Interviewer: The target is acyl carrier protein: MSTIHPHITDVLSRTFRVPVAEILPESTMDSLDMDSLAAAEFAVVLRETTGVELDTGTLTRGTTLAELTAHLHAAAGAAR

The starting design is an 80-residue minibinder: MSPAEERALKAALYGKLIAFEREVKDFLREIAPEDADAKLLVERAQLLIALIEASPYKSLEKRYRIWVEEFEAIKERAAQ

A model of the two together, with the target as the first chain:
Amino acid sequence: MSTIHPHITDVLSRTFRVPVAEILPESTMDSLDMDSLAAAEFAVVLRETTGVELDTGTLTRGTTLAELTAHLHAAAGAAR
Amino acid sequence: MSPAEERALKAALYGKLIAFEREVKDFLREIAPEDADAKLLVERAQLLIALIEASPYKSLEKRYRIWVEEFEAIKERAAQ
């Protein structure tokens, strides 16, 4: 069952003005029309709000929001 | 836009980003030291400053305009 971390939805809709209807588990930075600069900023926002470091290898143009959610859950379970 | 025109626009935006970061830091120091959104704006400004040479001017300017609006909202709620 694919889900999206609620914080990801909040950041994309509020900070990056992505329409909520486009925020789906299979969505990617590319499908949401977020260029590399926007994606880098998204990673910073997630790091500062969740404590999870996202490097450029984790957040790529093809990474789905479901995969990103799984990464956030795994990182939260492993450490601070 | 020509490469020379883009460099000039980026130079002007660089100055605006430096000033913006300073204004947000001053706000944190003088008005609302624990405002999480303002703290995040400092981090986001530092990111754009670091990426300015590698990023298209239009991408940088688009993010900057949104941040100016965000900071105005932060200042407004702190004044209430």
């Amino acid at each position: 069952m694919s889900t999206i971390h609620p914080h990801i939805t909040d950041v994309l809709s509020r900070t990056f003005r992505v329409p909520v209807a486009e925020i789906l588990p299979e969505s990617t930075m590319d499908s949401l029309d977020m260029d590399s600069l926007a994606a880098a900023e998204f990673a910073v926002v997630l790091r500062e709000t969740t404590g999870v470091e996202l490097d450029t290898g984790t957040l790529t143009r093809g990474t789905t929001l479901a995969e990103l959610t799984a990464h956030l859950h795994a990182a939260a379970g492993a450490a601070r | 836009m020509s490469p020379a025109e883009e460099r000039a626009l980026k130079a002007a935006l660089y100055g605006k980003l430096i000033a913006f970061e300073r204004e947000v830091k001053d706000f944190l120091r003088e008005i609302a030291p624990e405002d999480a959104d303002a703290k995040l704006l400092v981090e986001r400004a530092q990111l754009l400053i670091a990426l300015i040479e590698a990023s298209p001017y239009k991408s940088l300017e688009k993010r900057y305009r949104i941040w100016v609006e965000e900071f105005e909202a932060i200042k407004e709620r702190a004044a209430q």

Where do they meet?

Designer: The binder's second and third helices lie against a mostly helical site. There the target offers nonpolar Phe16, Leu37, Ala40, Val44 and Val45, acidic Asp35, Glu41 and Glu48, and basic Arg17 and Arg47. All structures and outcomes here come from a model's predictions, not from laboratory measurements.

Interviewer: The first round changes the binder's Trp67 to Tyr and Glu70 to Leu, on the third helix. What happens?

Designer: It is a large predicted loss. Trp67 originally rests against target Glu41 and hydrogen bonds to it, while Glu70 grazes target Thr15. The model cannot place the variant with confidence, so there are no new contacts to interpret.

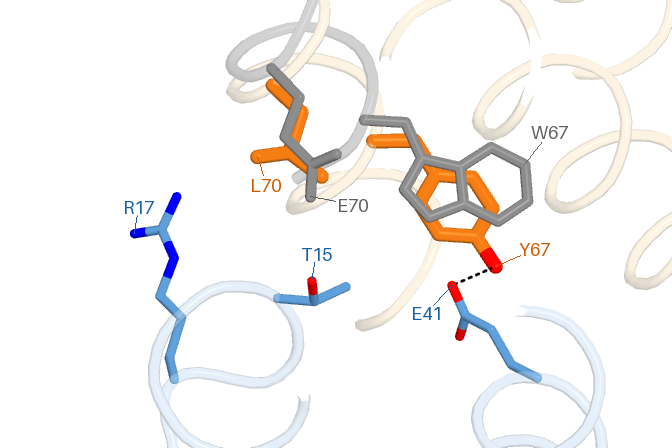
Trp67 to Tyr and Glu70 to Leu near target Thr15, Arg17 and Glu41, with old side chains gray, new ones orange and target residues blue. The close-ups each come from a single predicted structure, whose polar contacts are dashed; the discussion ignores those that don't recur across predictions.

Interviewer: What about Leu40 to Asn with Arg44 to His, on the second helix?

Designer: That pair is inferior to the start by the score. Asn40 keeps leucine's contact with target Glu48 but loses Val45. His44 meets target Val44 and hydrogen bonds to Glu48, giving up arginine's contact with Val45 and salt bridge to Glu41. Losing either the nonpolar cover or the charge pairing could be responsible.

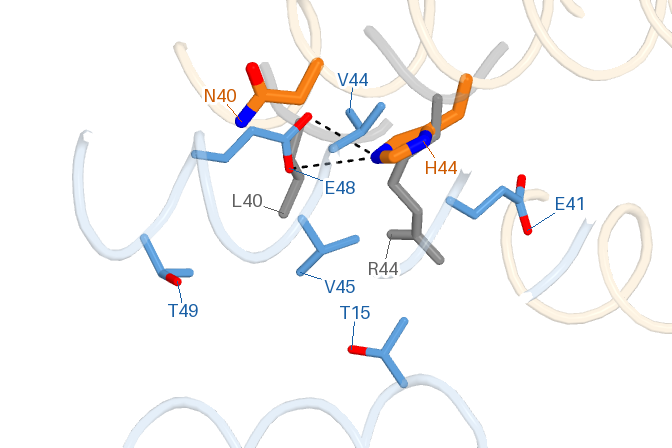
Leu40 to Asn and Arg44 to His, with target Glu41, Val44, Val45 and Glu48.

Interviewer: And Glu43 to Lys on that helix, with Pro56 to Asp in a loop?

Designer: Together they are predicted to be harmless, with no gain. Lysine removes a like-charge pairing with target Glu48 but sacrifices a salt bridge to target Arg47. Asp56 puts negative charge near target Asp35, where proline has no steady contact. These effects may cancel.

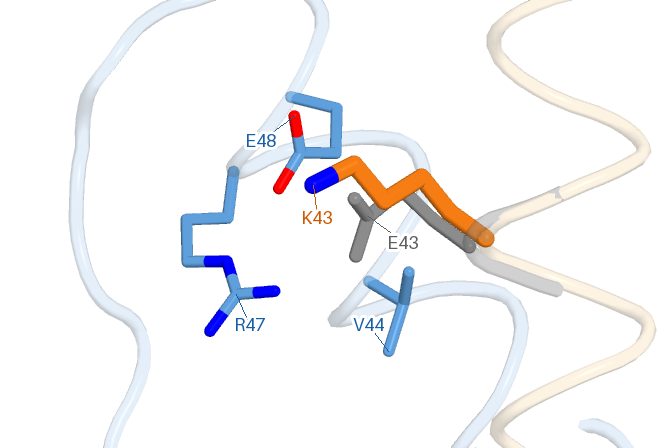
Glu43 to Lys, with target Val44, Arg47 and Glu48.

Interviewer: How do Leu60 to Thr and Trp67 to Tyr fare on the third helix?

Designer: They are predicted to diminish binding. Tyrosine preserves the packing and hydrogen bond with target Glu41, whereas the smaller, more polar threonine hardly reaches target Leu37, which leucine lies against. That suggests lost nonpolar packing, though neither change is isolated.

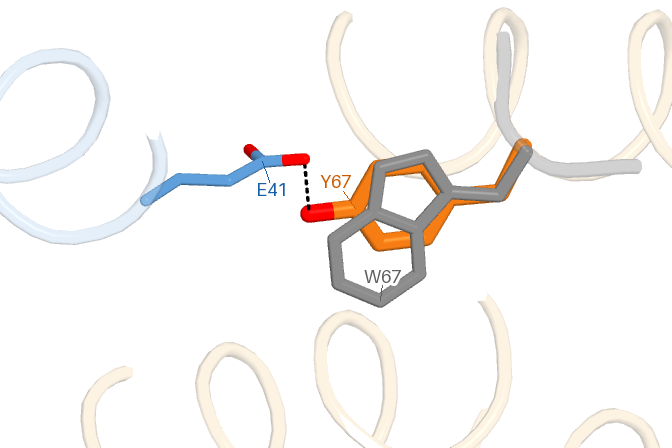
Trp67 to Tyr beside target Glu41.

Interviewer: What does Ile66 to His do on the same helix?

Designer: The score is about level. Either side chain lies against Arg17, in a target loop, and the start remains the running best.

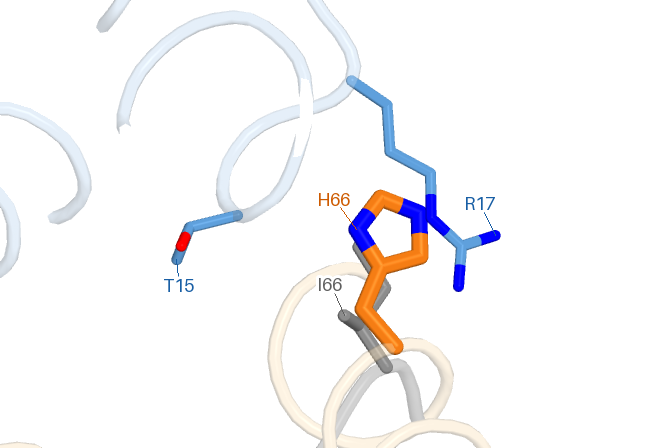
Ile66 to His, with target Thr15 and Arg17.

Interviewer: And Ile66 to His together with Glu70 to Asp?

Designer: This is a large predicted gain, and both changes enter the running best. Where Glu70 only brushes target Thr15, the shorter Asp70 forms a salt bridge with target Arg17, and His66 adds a backbone hydrogen bond to that arginine. Elsewhere, binder Arg63 gains contact with target Leu37, and binder Glu43 loses its bridge to target Arg47. Since histidine alone is neutral, the aspartate appears to make the difference, perhaps by positioning the charge better, and possibly with histidine's help.

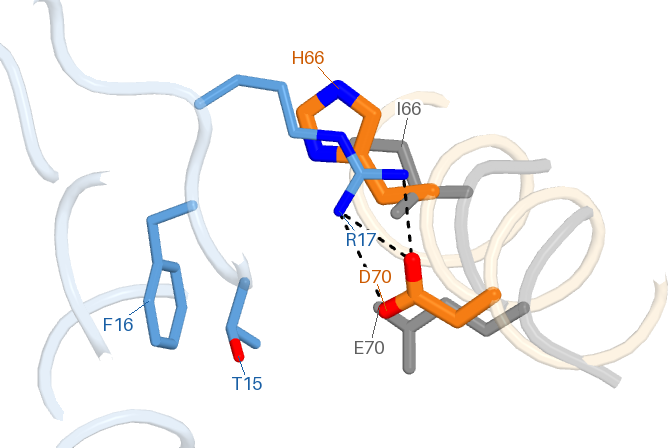
Ile66 to His and Glu70 to Asp, with target Thr15, Phe16 and Arg17.

Interviewer: From there, what about Trp67 to Ile?

Designer: It is predicted to boost binding and is carried forward. In this background the tryptophan no longer has a steady target contact. Isoleucine only skims target Glu41, and binder Arg63 loses a hydrogen bond to the backbone of target Thr15, so the contacts do not explain the gain.

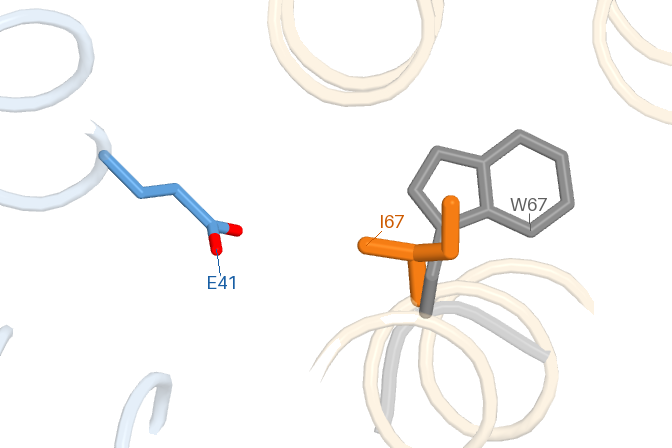
Trp67 to Ile beside target Glu41.

Interviewer: What follows from Arg63 to Asn, one helical turn away?

Designer: The design is far less likely to bind, by the model. Arg63 reaches across target Phe16, Leu37 and Ala38 and forms a salt bridge with Glu41. Short, neutral asparagine scarcely meets any of them, suggesting that arginine's reach and charge suit this spot.

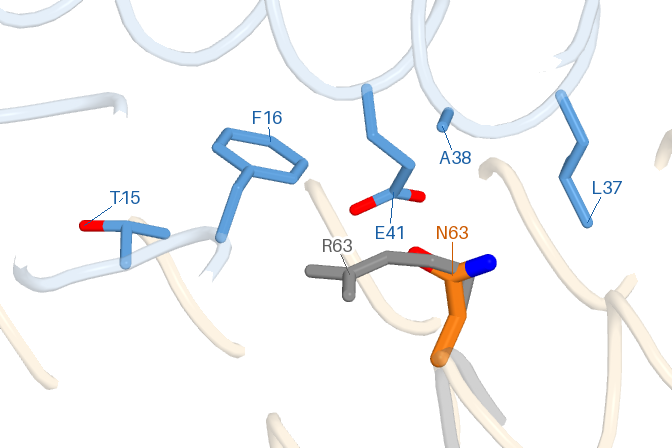
Arg63 to Asn, with target Phe16, Leu37, Ala38 and Glu41.

Interviewer: And a round combining Glu43 to Lys with His66 to Asp?

Designer: Predicted binding hardly moves, so neither is kept. Lys43 still lies against target Glu48, without the like-charge pairing. Asp66 stays against target Arg17 but lacks the backbone hydrogen bond, and binder Arg44 now sits near that same positive residue. Small benefits and costs may balance.

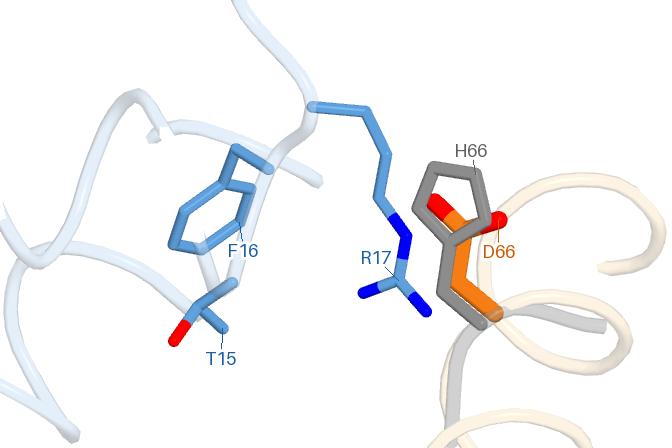
His66 to Asp, with target Thr15, Phe16 and Arg17.

Interviewer: How about Leu48 to Arg, on the second helix?

Designer: It is predicted to be very harmful. In the running best, leucine only grazes target Leu37 and Glu41. Arginine presses against both and forms a salt bridge with Glu41, but its neighbors shift: binder Leu60 loses target Leu37, and binder Arg63 loses target Phe16. The bulky, charged newcomer may disrupt packing worth more than the contacts it adds.

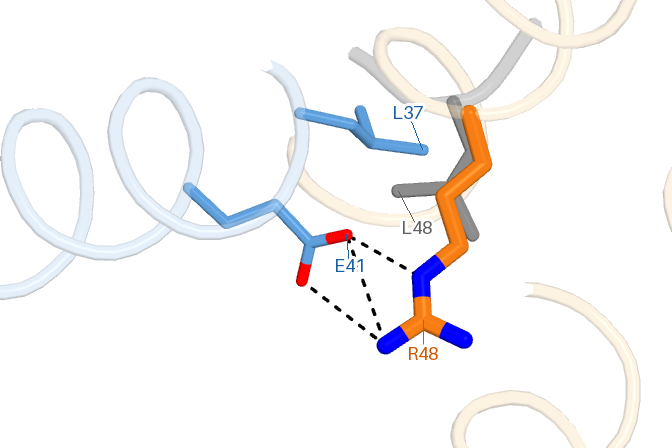
Leu48 to Arg, with target Leu37 and Glu41.

Interviewer: What does His66 to Tyr give?

Designer: It roughly ties with the running best by the score and is not adopted. Tyrosine keeps the packing against target Arg17 without the backbone hydrogen bond, so that bond looks dispensable. Binder Arg63 regains its hydrogen bond to the backbone of target Thr15 but leaves Ala38.

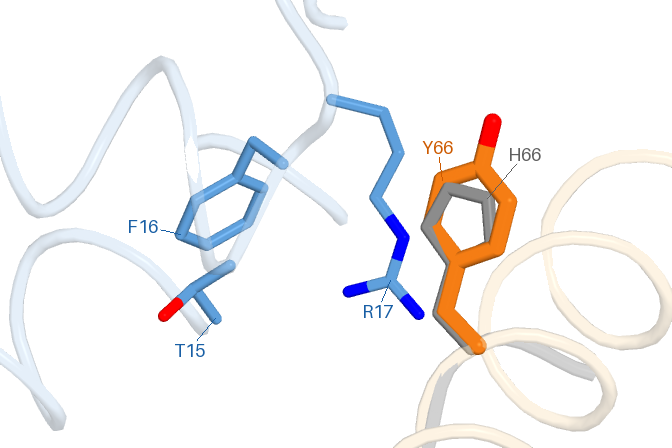
His66 to Tyr, with target Thr15, Phe16 and Arg17.

Interviewer: And Leu60 to Val?

Designer: The change is predicted to be harmless, though leucine stays. Valine also sits against target Leu37, and binder Leu48 closes in on that residue, so a smaller nonpolar side chain seems sufficient.

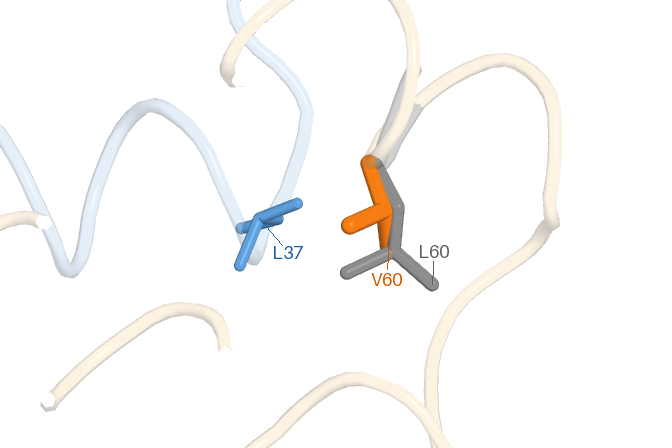
Leu60 to Val beside target Leu37.

Interviewer: What happens with Leu60 to Lys and His66 to Asp?

Designer: The pair is far inferior by the score. Asp66 keeps histidine's contacts with target Arg17 and adds a salt bridge. Lys60 still meets target Leu37, but binder Arg63 loses both Leu37 and Ala38. Since Asp66 is tolerated in another pairing, the likelier cause is lysine's charge beside this nonpolar patch and the binder's own Arg63.

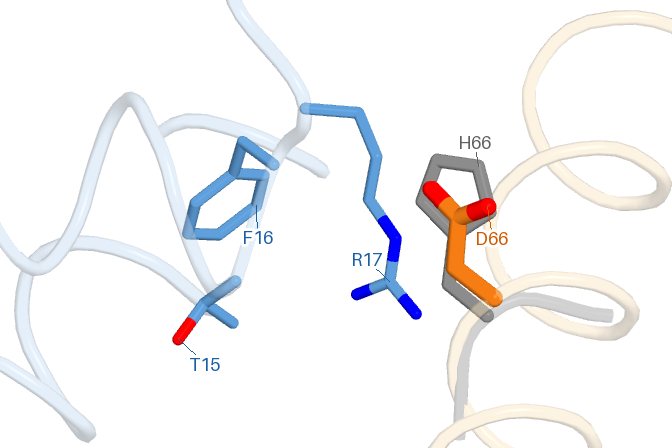
His66 to Asp near target Thr15, Phe16 and Arg17.

Interviewer: And Leu51 to His, on the second helix?

Designer: There is no clear predicted gain or loss, and the running best stands. Histidine lies against target Leu37 as leucine does, so its ring may supply enough surface despite being more polar.

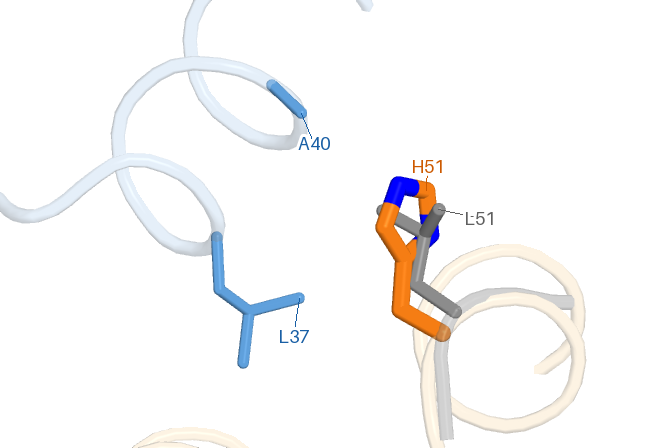
Leu51 to His, with target Leu37 and Ala40.

Interviewer: What about His66 to Gln with Asp70 to Trp?

Designer: They are predicted to diminish binding sharply. Both original residues hold target Arg17, and the variant has no reliable modelled placement. Replacing a small, salt-bridging acid with a bulky neutral ring is a plausible cause, but glutamine's share cannot be separated.

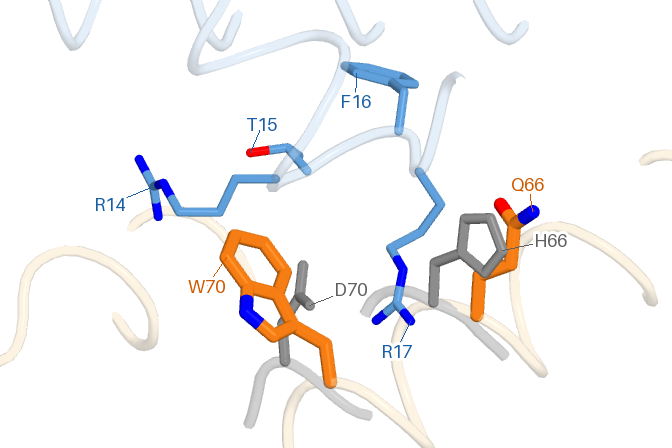
His66 to Gln and Asp70 to Trp, with target Arg14, Thr15, Phe16 and Arg17.

Interviewer: How do His66 to Leu and Glu69 to Ile fare?

Designer: The result is a predicted loss. Leu66 keeps the packing on target Arg17 but not the backbone hydrogen bond, and Ile69 trades glutamate's salt bridge to Arg17 for a glancing touch. Given the tolerance at position 66, the missing acid is the likelier explanation.

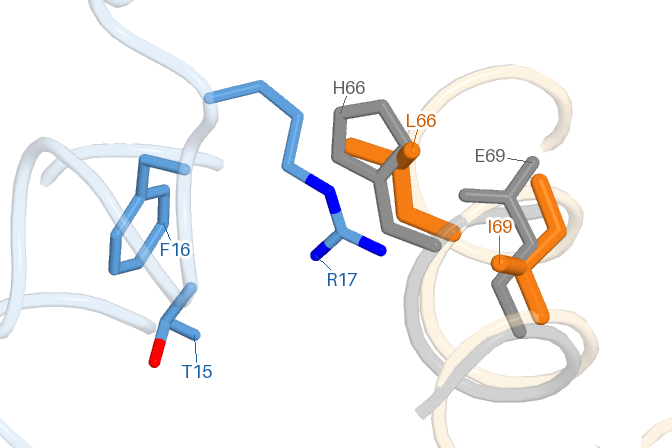
His66 to Leu and Glu69 to Ile, with target Thr15, Phe16 and Arg17.

Interviewer: Which design is best overall?

Designer: The one carrying Ile66 to His, Trp67 to Ile and Glu70 to Asp. It is far superior to the start by the score, with a confidently predicted interface. Its sequence is: MSPAEERALKAALYGKLIAFEREVKDFLREIAPEDADAKLLVERAQLLIALIEASPYKSLEKRYRHIVEDFEAIKERAAQ

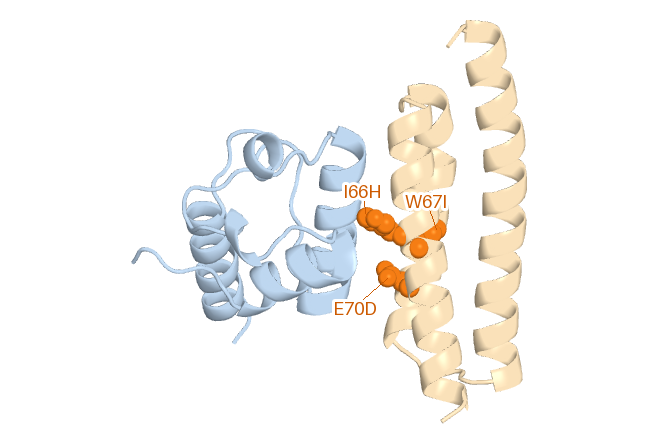
The whole final complex, with the target pale blue, the binder pale orange and the side chains that differ from the start as orange spheres.

Interviewer: What does this target want from a binder?

Designer: The predictions favor acids around target Arg17, with aspartate at binder position 70 and probably glutamate at 69. They favor a long, positive arginine at 63, spanning target Phe16, Leu37 and Ala38 while pairing with Glu41, and a nonpolar leucine or valine at 60 against target Leu37. Binder Leu40 and Arg44, judged only as a pair, cover target Val45 and supply another bridge to Glu41.

Binder positions 43, 51 and 66 appear more forgiving, and isoleucine is preferred to tryptophan at 67 once His66 and Asp70 are present. The predictions argue against asparagine at 63 and arginine at 48 and, from paired changes, against polar or charged residues at 60 and nonpolar replacements for the acids at 69 and 70. In these models, an extra salt bridge does not rescue a design that loses packing around target Leu37.